The target is a DUF4123 domain-containing protein from Morganella morganii, with the sequence: MATWRTWIKQAGGGNIYFLLNKLAQPDPVVQFYAADWVEESYPLYAGTSLSHLREQGPWLVKVKWQNLNNMAEALDTHLFPGSGWAYHSTETYEDQIIHWQRQHFVIFQGGRTDFPLI

Its site combines an exposed strand edge with aromatic and aliphatic side chains from the surrounding strands, helices and loops. The starting design is a 73-residue minibinder: MSEKEKIAREIYEVLVQIADVFMKKFILDIEERSSKKVKVIWGEGSKVSKEEIIEELKQLAETLRKLAERLEK

Predicted complex (target, then binder):
């Protein structure tokens, strides 16, 4: 059994999320959309001082549960070479965005410095 | 290639490195909260660690230093 298929089963009903860098070549967000794997996506620089770079930065993607088996097979064959991270969580897609914003607010708050958060 | 093209490529590399650092920091926080390891699908590194992020920050600083030197010409 391929490791992606096993890993997805370990999610235990939780959601599967990806962090994808749109600067990767080829753009993995475009590839995920073309494969119809995206349930929701969010440009993580949106709403921050880096919003003008949102097409050139990290994106959060929530995967459609209906397509998990097809996705697992594609990833196990290395169909999408590039930089990316996957994780699972029982928390909502909106909670992931909140967690991101809280952890990186020094960059997103327009120059207020709270470096102890790193 | 022209000097303009070299500078543009260095700026692109800075943007890639910044995004990579932010993504890795977020992944570390997820691993700490969930006690579960994140599965890497495309990175050259198979793990995320504080030491790796520190080293990447050092590389980013060097890239910025080189960019500043080119702009002084």
């Amino acid at each position: 059994m391929a490791t992606w298929r096993t890993w997805i089963k370990q999610a235990g009903g939780g959601n599967i999320y990806f962090l994808l860098n749109k600067l990767a070549q080829p753009d993995p967000v475009v590839q995920f959309y073309a494969a119809d794997w995206v349930e929701e996506s969010y440009p993580l620089y949106a709403g921050t001082s880096l919003s003008h770079l949102r097409e050139q930065g990290p994106w959060l993607v929530k995967v459609k549960w209906q397509n998990l088996n097809n996705m697992a097979e594609a990833l196990d064959t290395h169909l999408f070479p590039g930089s990316g991270w996957a994780y699972h969580s029982t928390e909502t897609y909106e909670d992931q965005i909140i967690h991101w914003q809280r952890q990186h607010f020094v960059i997103f708050q327009g120059g207020r410095t709270d470096f102890p958060l790193i | 290639m022209s000097e303009k093209e070299k500078i543009a490529r260095e700026i692109y590399e800075v943007l890639v490195q910044i995004a990579d650092v932010f993504m890795k920091k977020f992944i570390l926080d997820i691993e700490e909260r969930s006690s579960k390891k994140v599965k890497v699908i495309w990175g050259e590194g198979s793990k995320v660690s504080k030491e790796e992020i520190i080293e990447e920050l050092k590389q980013l600083a060097e890239t910025l230093r080189k960019l500043a030197e080119r702009l002084e010409k």

The binder's first helix lies across target L19, W85, Y87 and W100, while its short strand and the following loop pair with the backbone of target A86 and G84. All structures here, like all gains, losses and neutral effects, are computational estimates rather than measurements. Each trial modifies the best design so far, called the incumbent. Changed positions always belong to the binder, and the residues they contact belong to the target.

Trial 1 changes A to N at position 19, F to Y at 26, K to M at 39 and I to M at 41. In the helix, A19 grazes target N21 and F26 sits among L19, Y87 and W100; further along, K39 and I41 both meet target W4. The predicted effect on binding is favorable, and all four changes are kept. N19 hydrogen-bonds to target N21, Y45 and the Q56 backbone, and Y26 to Y87 and Q96, while M39 adds T3 and M41 adds F32. The polar contacts plausibly help, although no change is isolated.

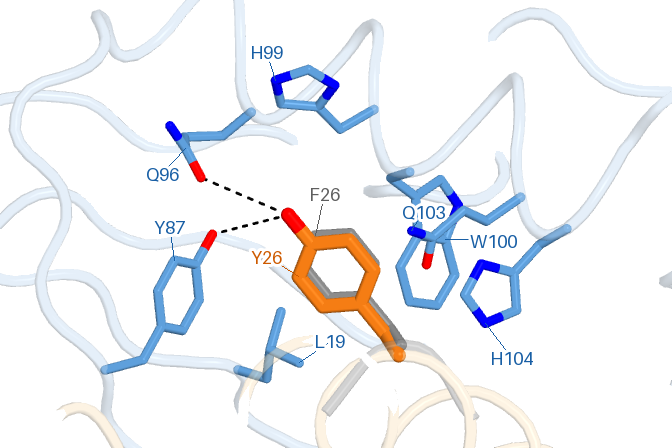
F to Y at position 26 near target Y87, Q96 and W100, with the old side chain gray, the new one orange and target residues blue. Each close-up shows one of several predicted models, with close polar atoms joined by dashes; the text follows the consensus of the predictions, so the two can differ.

Trial 2 changes V to P at position 16, M to S at 23 and I to Y at 27. V16 touches target L23, while M23 and I27 cover L19 and W85. The variant is expected to grip more loosely than the incumbent and is dropped. S23 and Y27 contact only W85. Lost hydrophobic packing and a proline within the helix are both likely costs.

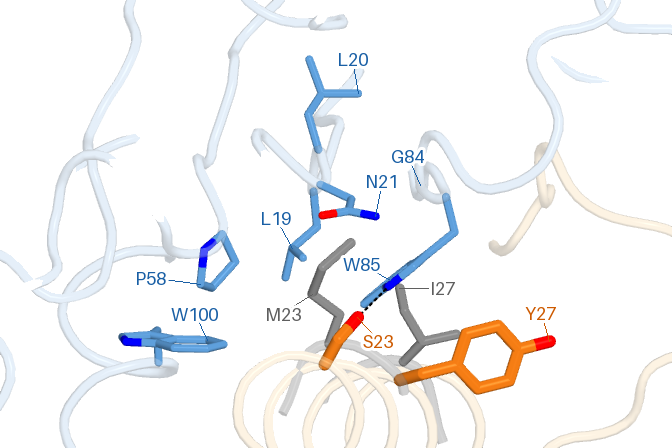
M to S at position 23 and I to Y at 27, near target L19 and W85.

Trial 3 changes M to R at position 23, W to N at 42 and L to Q at 57. M23 fills a pocket lined by target L19, P58 and W85, loop residue W42 meets L75, H78 and F80, and L57 skims I118. The result is likely a far poorer binder. The pose shifts, N42 bonds to the G82 backbone, Q57 meets I107, and R23 retains only W85, suggesting that the pocket disfavors charge.

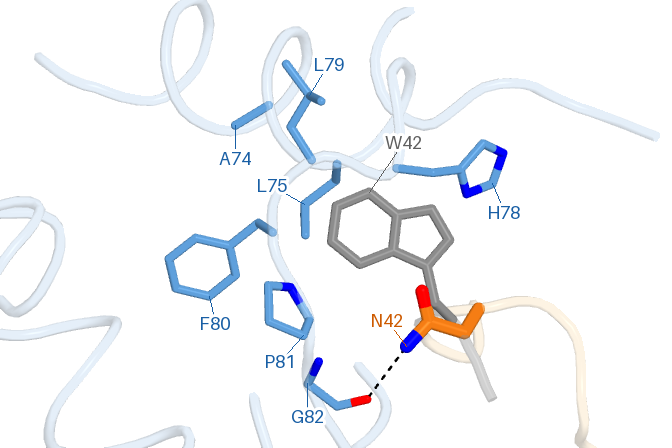
W to N at position 42, near target L75, F80 and G82.

Trial 4 changes M to L at position 23, Y to N at 26 and K to L at 37. M23 and Y26 share target L19, and K37 pairs with H88. Affinity will probably fall sharply. No reliable bound arrangement emerges, so contacts cannot explain the loss, though removing the ring at 26 is a plausible cause.

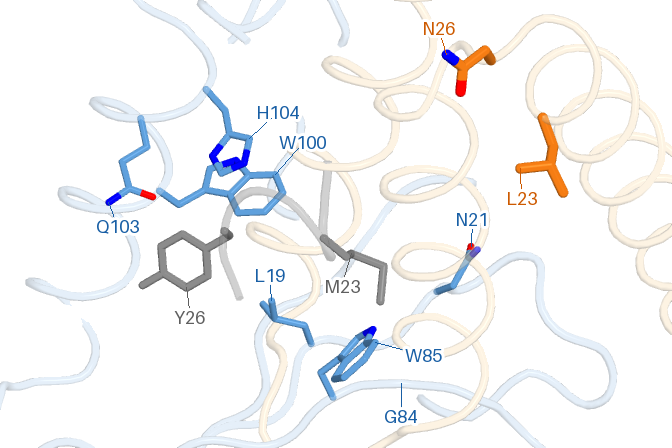
Y to N at position 26 and M to L at 23, overlaid on the incumbent's pose near target L19, W85 and W100.

Trial 5 changes F to K at position 22, M to I at 23 and V to P at 40. F22 lies against target Y45, W100 and H104, M23 occupies its pocket, and V40 touches W85. Predicted affinity goes up, and this variant becomes the incumbent. I23 and P40 preserve the earlier contacts, while K22 meets Y45 and I118. The contacts offer no clear explanation, though stiffer residues at 23 and 40 might contribute.

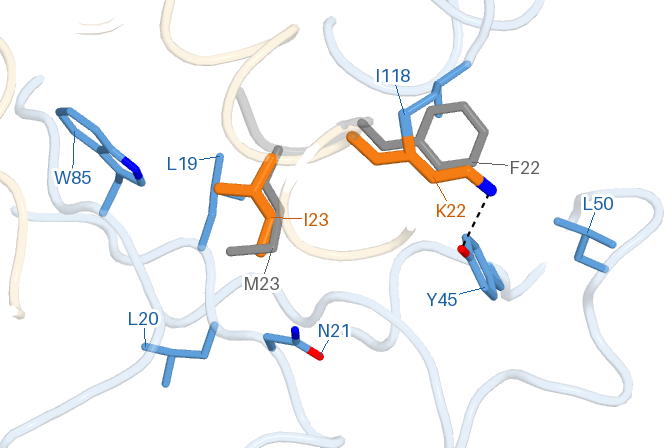
M to I at position 23 and F to K at 22, near target L19, Y45 and W85.

Trial 6 changes L to A at position 15, K to E at 22 and Y to F at 26. L15 brushes target L23, K22 touches Y45, and Y26 rests against Y87 and W100. Computed affinity is maintained, and the incumbent stays. E22 hydrogen-bonds to H104 and F26 keeps most of the ring's packing, suggesting that the hydroxyl is dispensable.

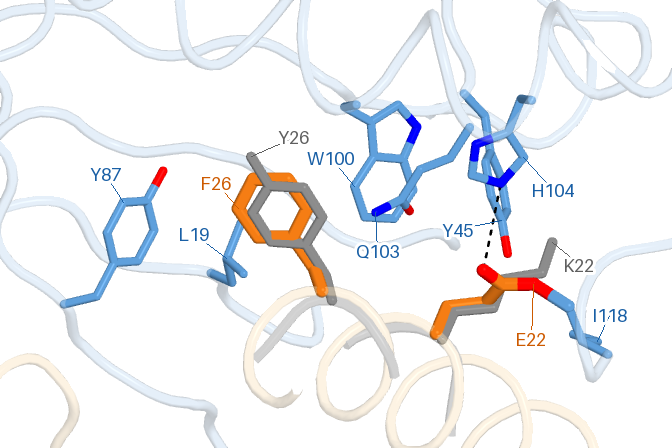
Y to F at position 26 and K to E at 22, near target Y87, W100 and H104.

Trial 7 changes V to Y at position 16, where the valine side chain touches only target L23. The modelled effect on binding is favorable, and the change is carried forward. Y16 extends its packing to N21 and A24 and hydrogen-bonds to the G82 backbone. The gain probably reflects a larger ring whose polar tip reaches a second target loop.

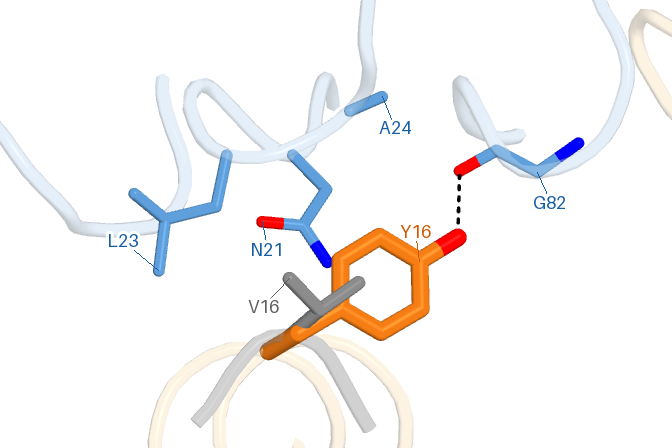
V to Y at position 16, near target N21, L23, A24 and G82.

Trial 8 changes I to F at position 18, a helix residue in faint contact with target Y45. The predicted grip is about as tight as the incumbent's, so isoleucine remains. F18 reaches Y45, L50 and I118, while binder Y12 loses its bond to target Q25. Extra packing here apparently brings no net benefit.

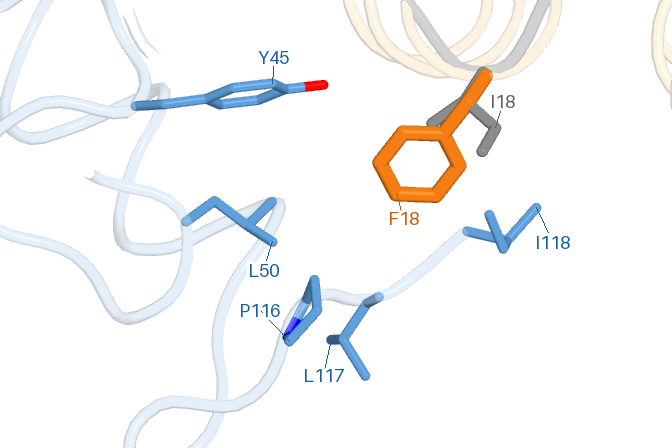
I to F at position 18, near target Y45, L50 and I118.

Trial 9 changes Y to I at position 16, N to E at 19, Y to M at 26 and K to R at 37. The original residues engage target G82, N21, Y87 and H88, respectively. This is likely a much poorer binder. I16 lacks the G82 bond, E19 forfeits the asparagine's hydrogen bonds, and M26 leaves Y87 and H99. These losses presumably outweigh the new bonds from R37 to the H88 and I118 backbones.

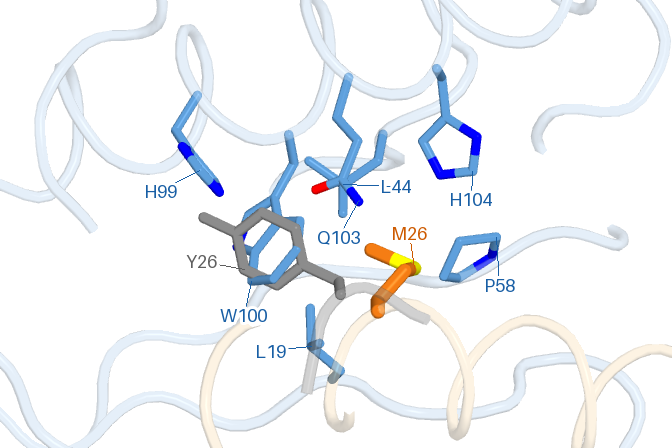
Y to M at position 26, near target L19, P58 and W100.

Trial 10 changes K to Y at position 25, W to D at 42 and A to H at 61. K25 contacts target Q103 and L117, W42 touches P81 and W85, and A61 has no lasting partner. Affinity is expected to increase, and all three changes are adopted. Y25 lies against Q103, I107 and F108, D42 keeps P81, and H61 reaches I118 from the second helix. Binder K22 and L57 also gain F108, so covering that hydrophobic patch may underlie the improvement.

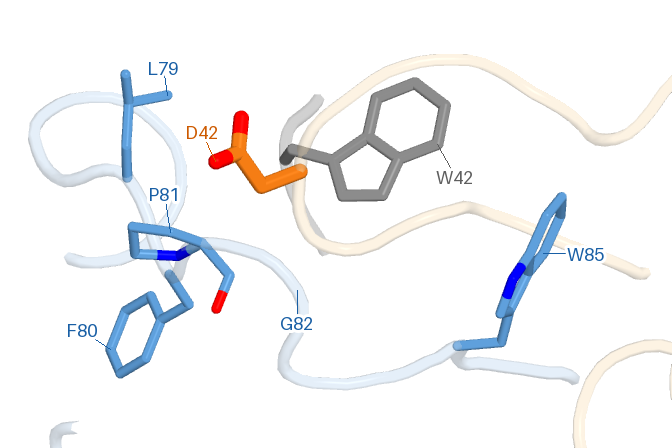
W to D at position 42, near target P81 and W85.

Trial 11 changes I to T at position 23, K to Y at 36, V to I at 38 and M to N at 39. I23 and V38 touch target W85, the K36 backbone bonds to W7 and H88, and M39 covers W4 and W7. Predicted affinity drops steeply. Y36 contacts H88 and S89, and I38 moves to Y87. T23 and N39 remain against largely hydrophobic surfaces, which probably suit their polar groups poorly.

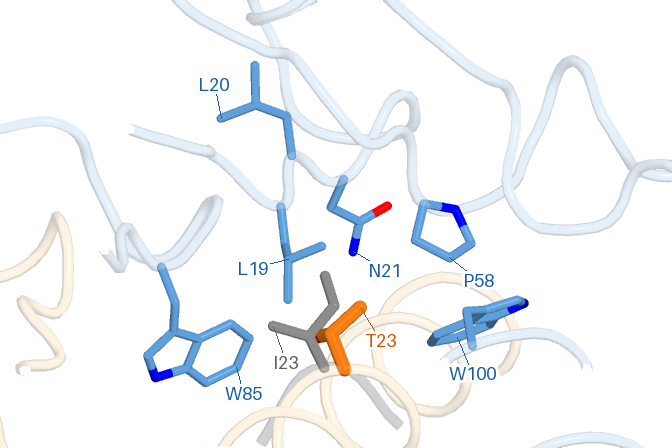
I to T at position 23, near target L19, P58 and W85.

Trial 12 changes K to S at position 37, a loop residue that leans on target H88 and pairs with its backbone. Modelled affinity holds level, and the incumbent is retained. S37 loses the packing but keeps the backbone bond, which appears to matter more.

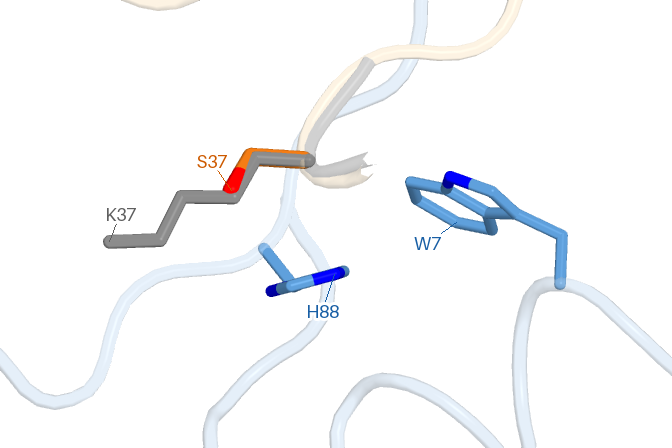
K to S at position 37, near target W7 and H88.

Trial 13 changes K to A at position 22, K to S at 37 and G to P at 45. K22 contacts target Y45, H104 and F108, K37 meets H88, and G45 grazes W85. The computed effect is neutral, and none is kept. A22 makes only glancing contacts, S37 holds the backbone bond, and P45 rests on W85. The lysine at 22 thus seems unnecessary.

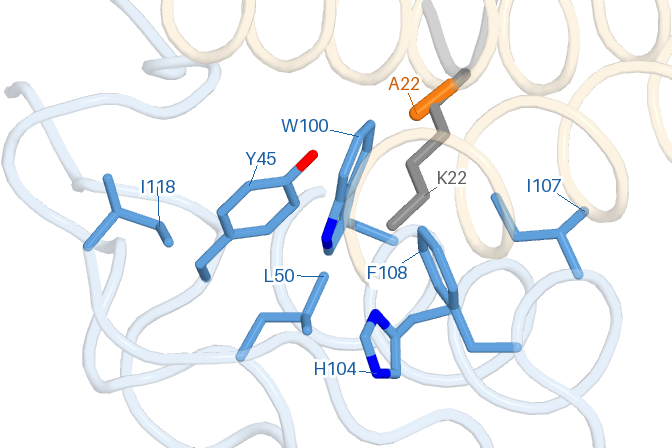
K to A at position 22, near target Y45, H104 and F108.

Trial 14 changes L to I at position 15, N to A at 19 and Y to L at 25. L15 skims target L23, N19 bonds to N21, Y45 and Q56, and Y25 covers I107 and F108. The binder is predicted to hold more loosely. I15 settles against L23, but A19 touches only G57 and L25 makes just a backbone bond to Q103. Either loss could explain the decline.

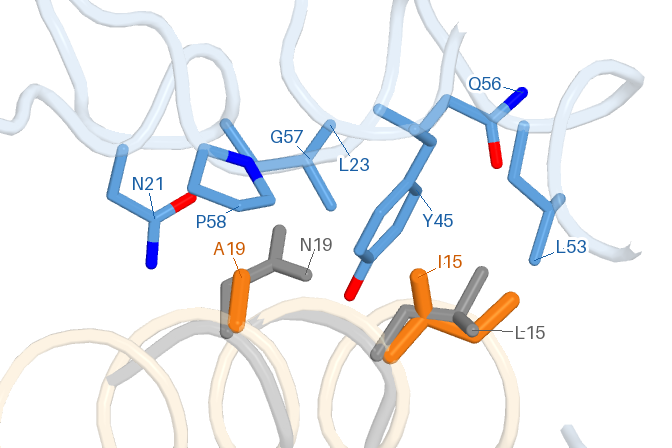
N to A at position 19 and L to I at 15, near target N21, L23 and Y45.

Trial 15 changes I to V at position 23, Y to V at 26, K to V at 37 and P to V at 40. I23 and P40 touch target W85, Y26 meets Y87, and K37 pairs with H88. The variant likely binds far more weakly. V40 keeps W85, but V23 loses N21 and P58, V26 loses Y87 and H99, and V37 lacks the backbone bond. Valine may be too short for the two helix positions.

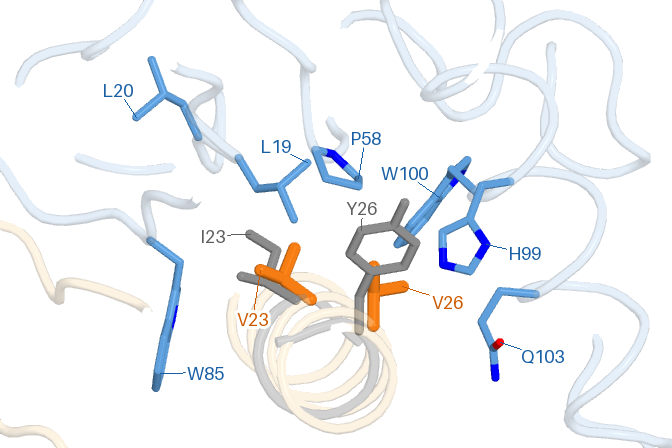
Y to V at position 26 and I to V at 23, near target L19, W85 and W100.

Trial 16 changes N to Y at position 19, I to F at 30 and M to S at 39. N19 fits against target G57 and P58, I30 against Y87, and M39 against W4 and W7. Affinity will probably decrease greatly. The complex cannot be modelled with confidence, so crowding at 19 and lost packing at 39 remain conjectures.

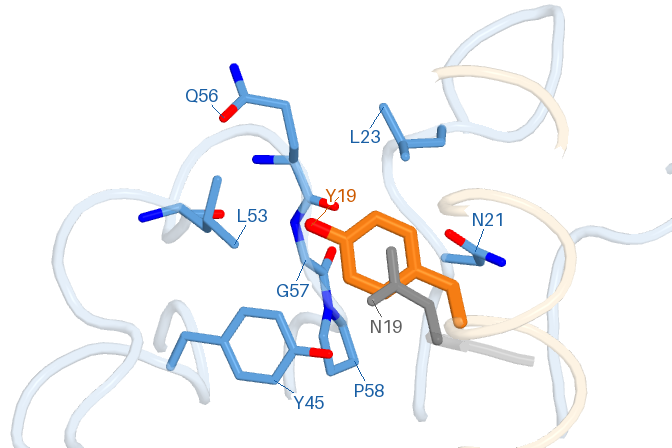
N to Y at position 19, overlaid on the incumbent's pose near target N21, Y45 and P58.

Trial 17 changes Y to H at position 25, K to Y at 37 and M to R at 41. Y25 touches target F108, K37 meets H88, and M41 nestles among W4, F18, L20, F32 and F80. Predicted affinity goes down markedly. Y37 keeps H88, H25 loses F108, and R41 leaves the pocket and its G84 backbone bond for W85, probably because its charge is costly to bury.

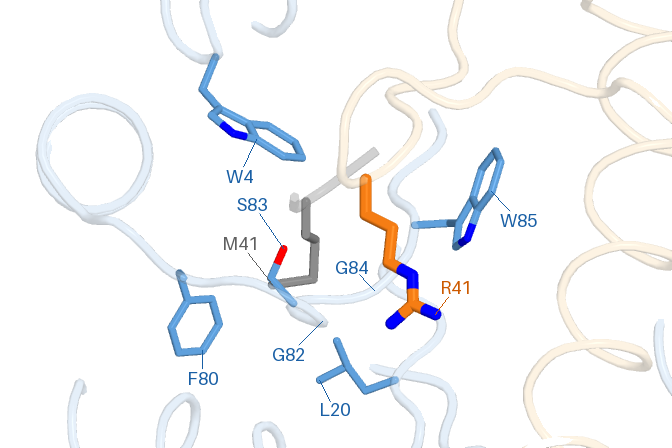
M to R at position 41, near target W4, F80, G84 and W85.

Trial 18 changes Y to F at position 12, I to Y at 27 and S to I at 46. Y12 bonds to target Q25 and the L23 backbone, I27 touches L19, W85 and Y87, and S46 brushes W85. Computed affinity falls far below the incumbent's. F12 loses both bonds, Y27 keeps only W85, and I46 finds no stable partner. The missing hydroxyl and a poor fit at 27 are likely causes.

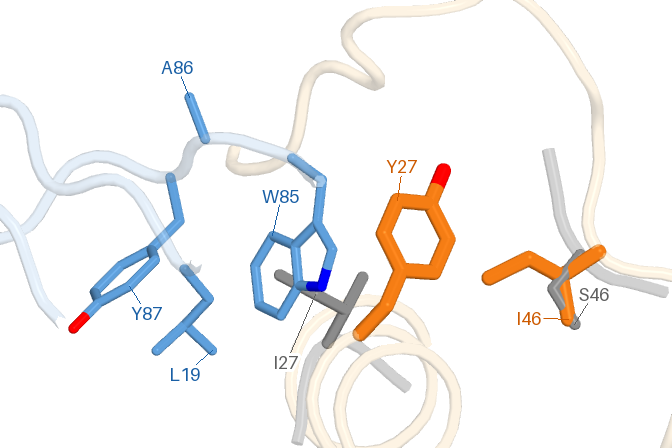
I to Y at position 27 and S to I at 46, near target L19, W85 and Y87.

The best design carries the changes from trials 1, 5, 7 and 10 and is predicted to bind far better than the start, with a confidently modelled interface: MSEKEKIAREIYEVLYQINDVKIKYYILDIEERSSKKVMPMDGEGSKVSKEEIIEELKQLHETLRKLAERLEK

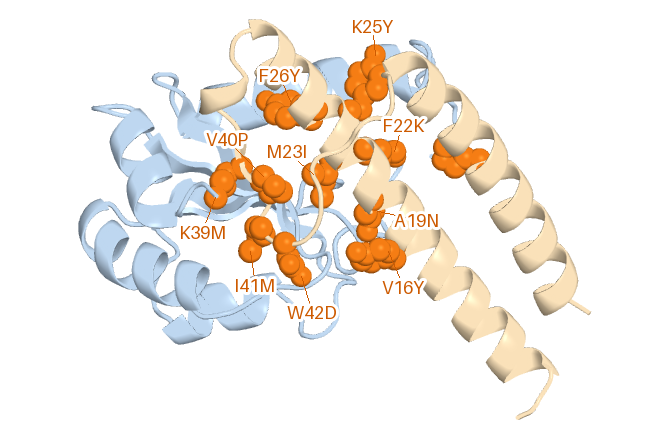
The final complex, with the target pale blue, the binder pale orange and side chains differing from the start as orange spheres.

The predictions favor a binder helix with isoleucines at 23 and 27 and an aromatic ring at 26, covering target L19, W85, Y87 and W100. Around this core they favor hydrogen-bonding tyrosines at 12 and 16, a compact asparagine at 19, and tyrosine at 25 against target I107 and F108. Along the strand edge, they favor backbone pairing with target G84, A86 and H88, supported by methionines at binder positions 39 and 41. Of these preferences, only tyrosine at 16 is established by a single change. Binder positions 18, 22 and 37 tolerate some variety. The predictions argue against polar or charged residues at 23, 39 and 41, removing the ring at 26, tyrosine at 27, and replacing the asparagine at 19.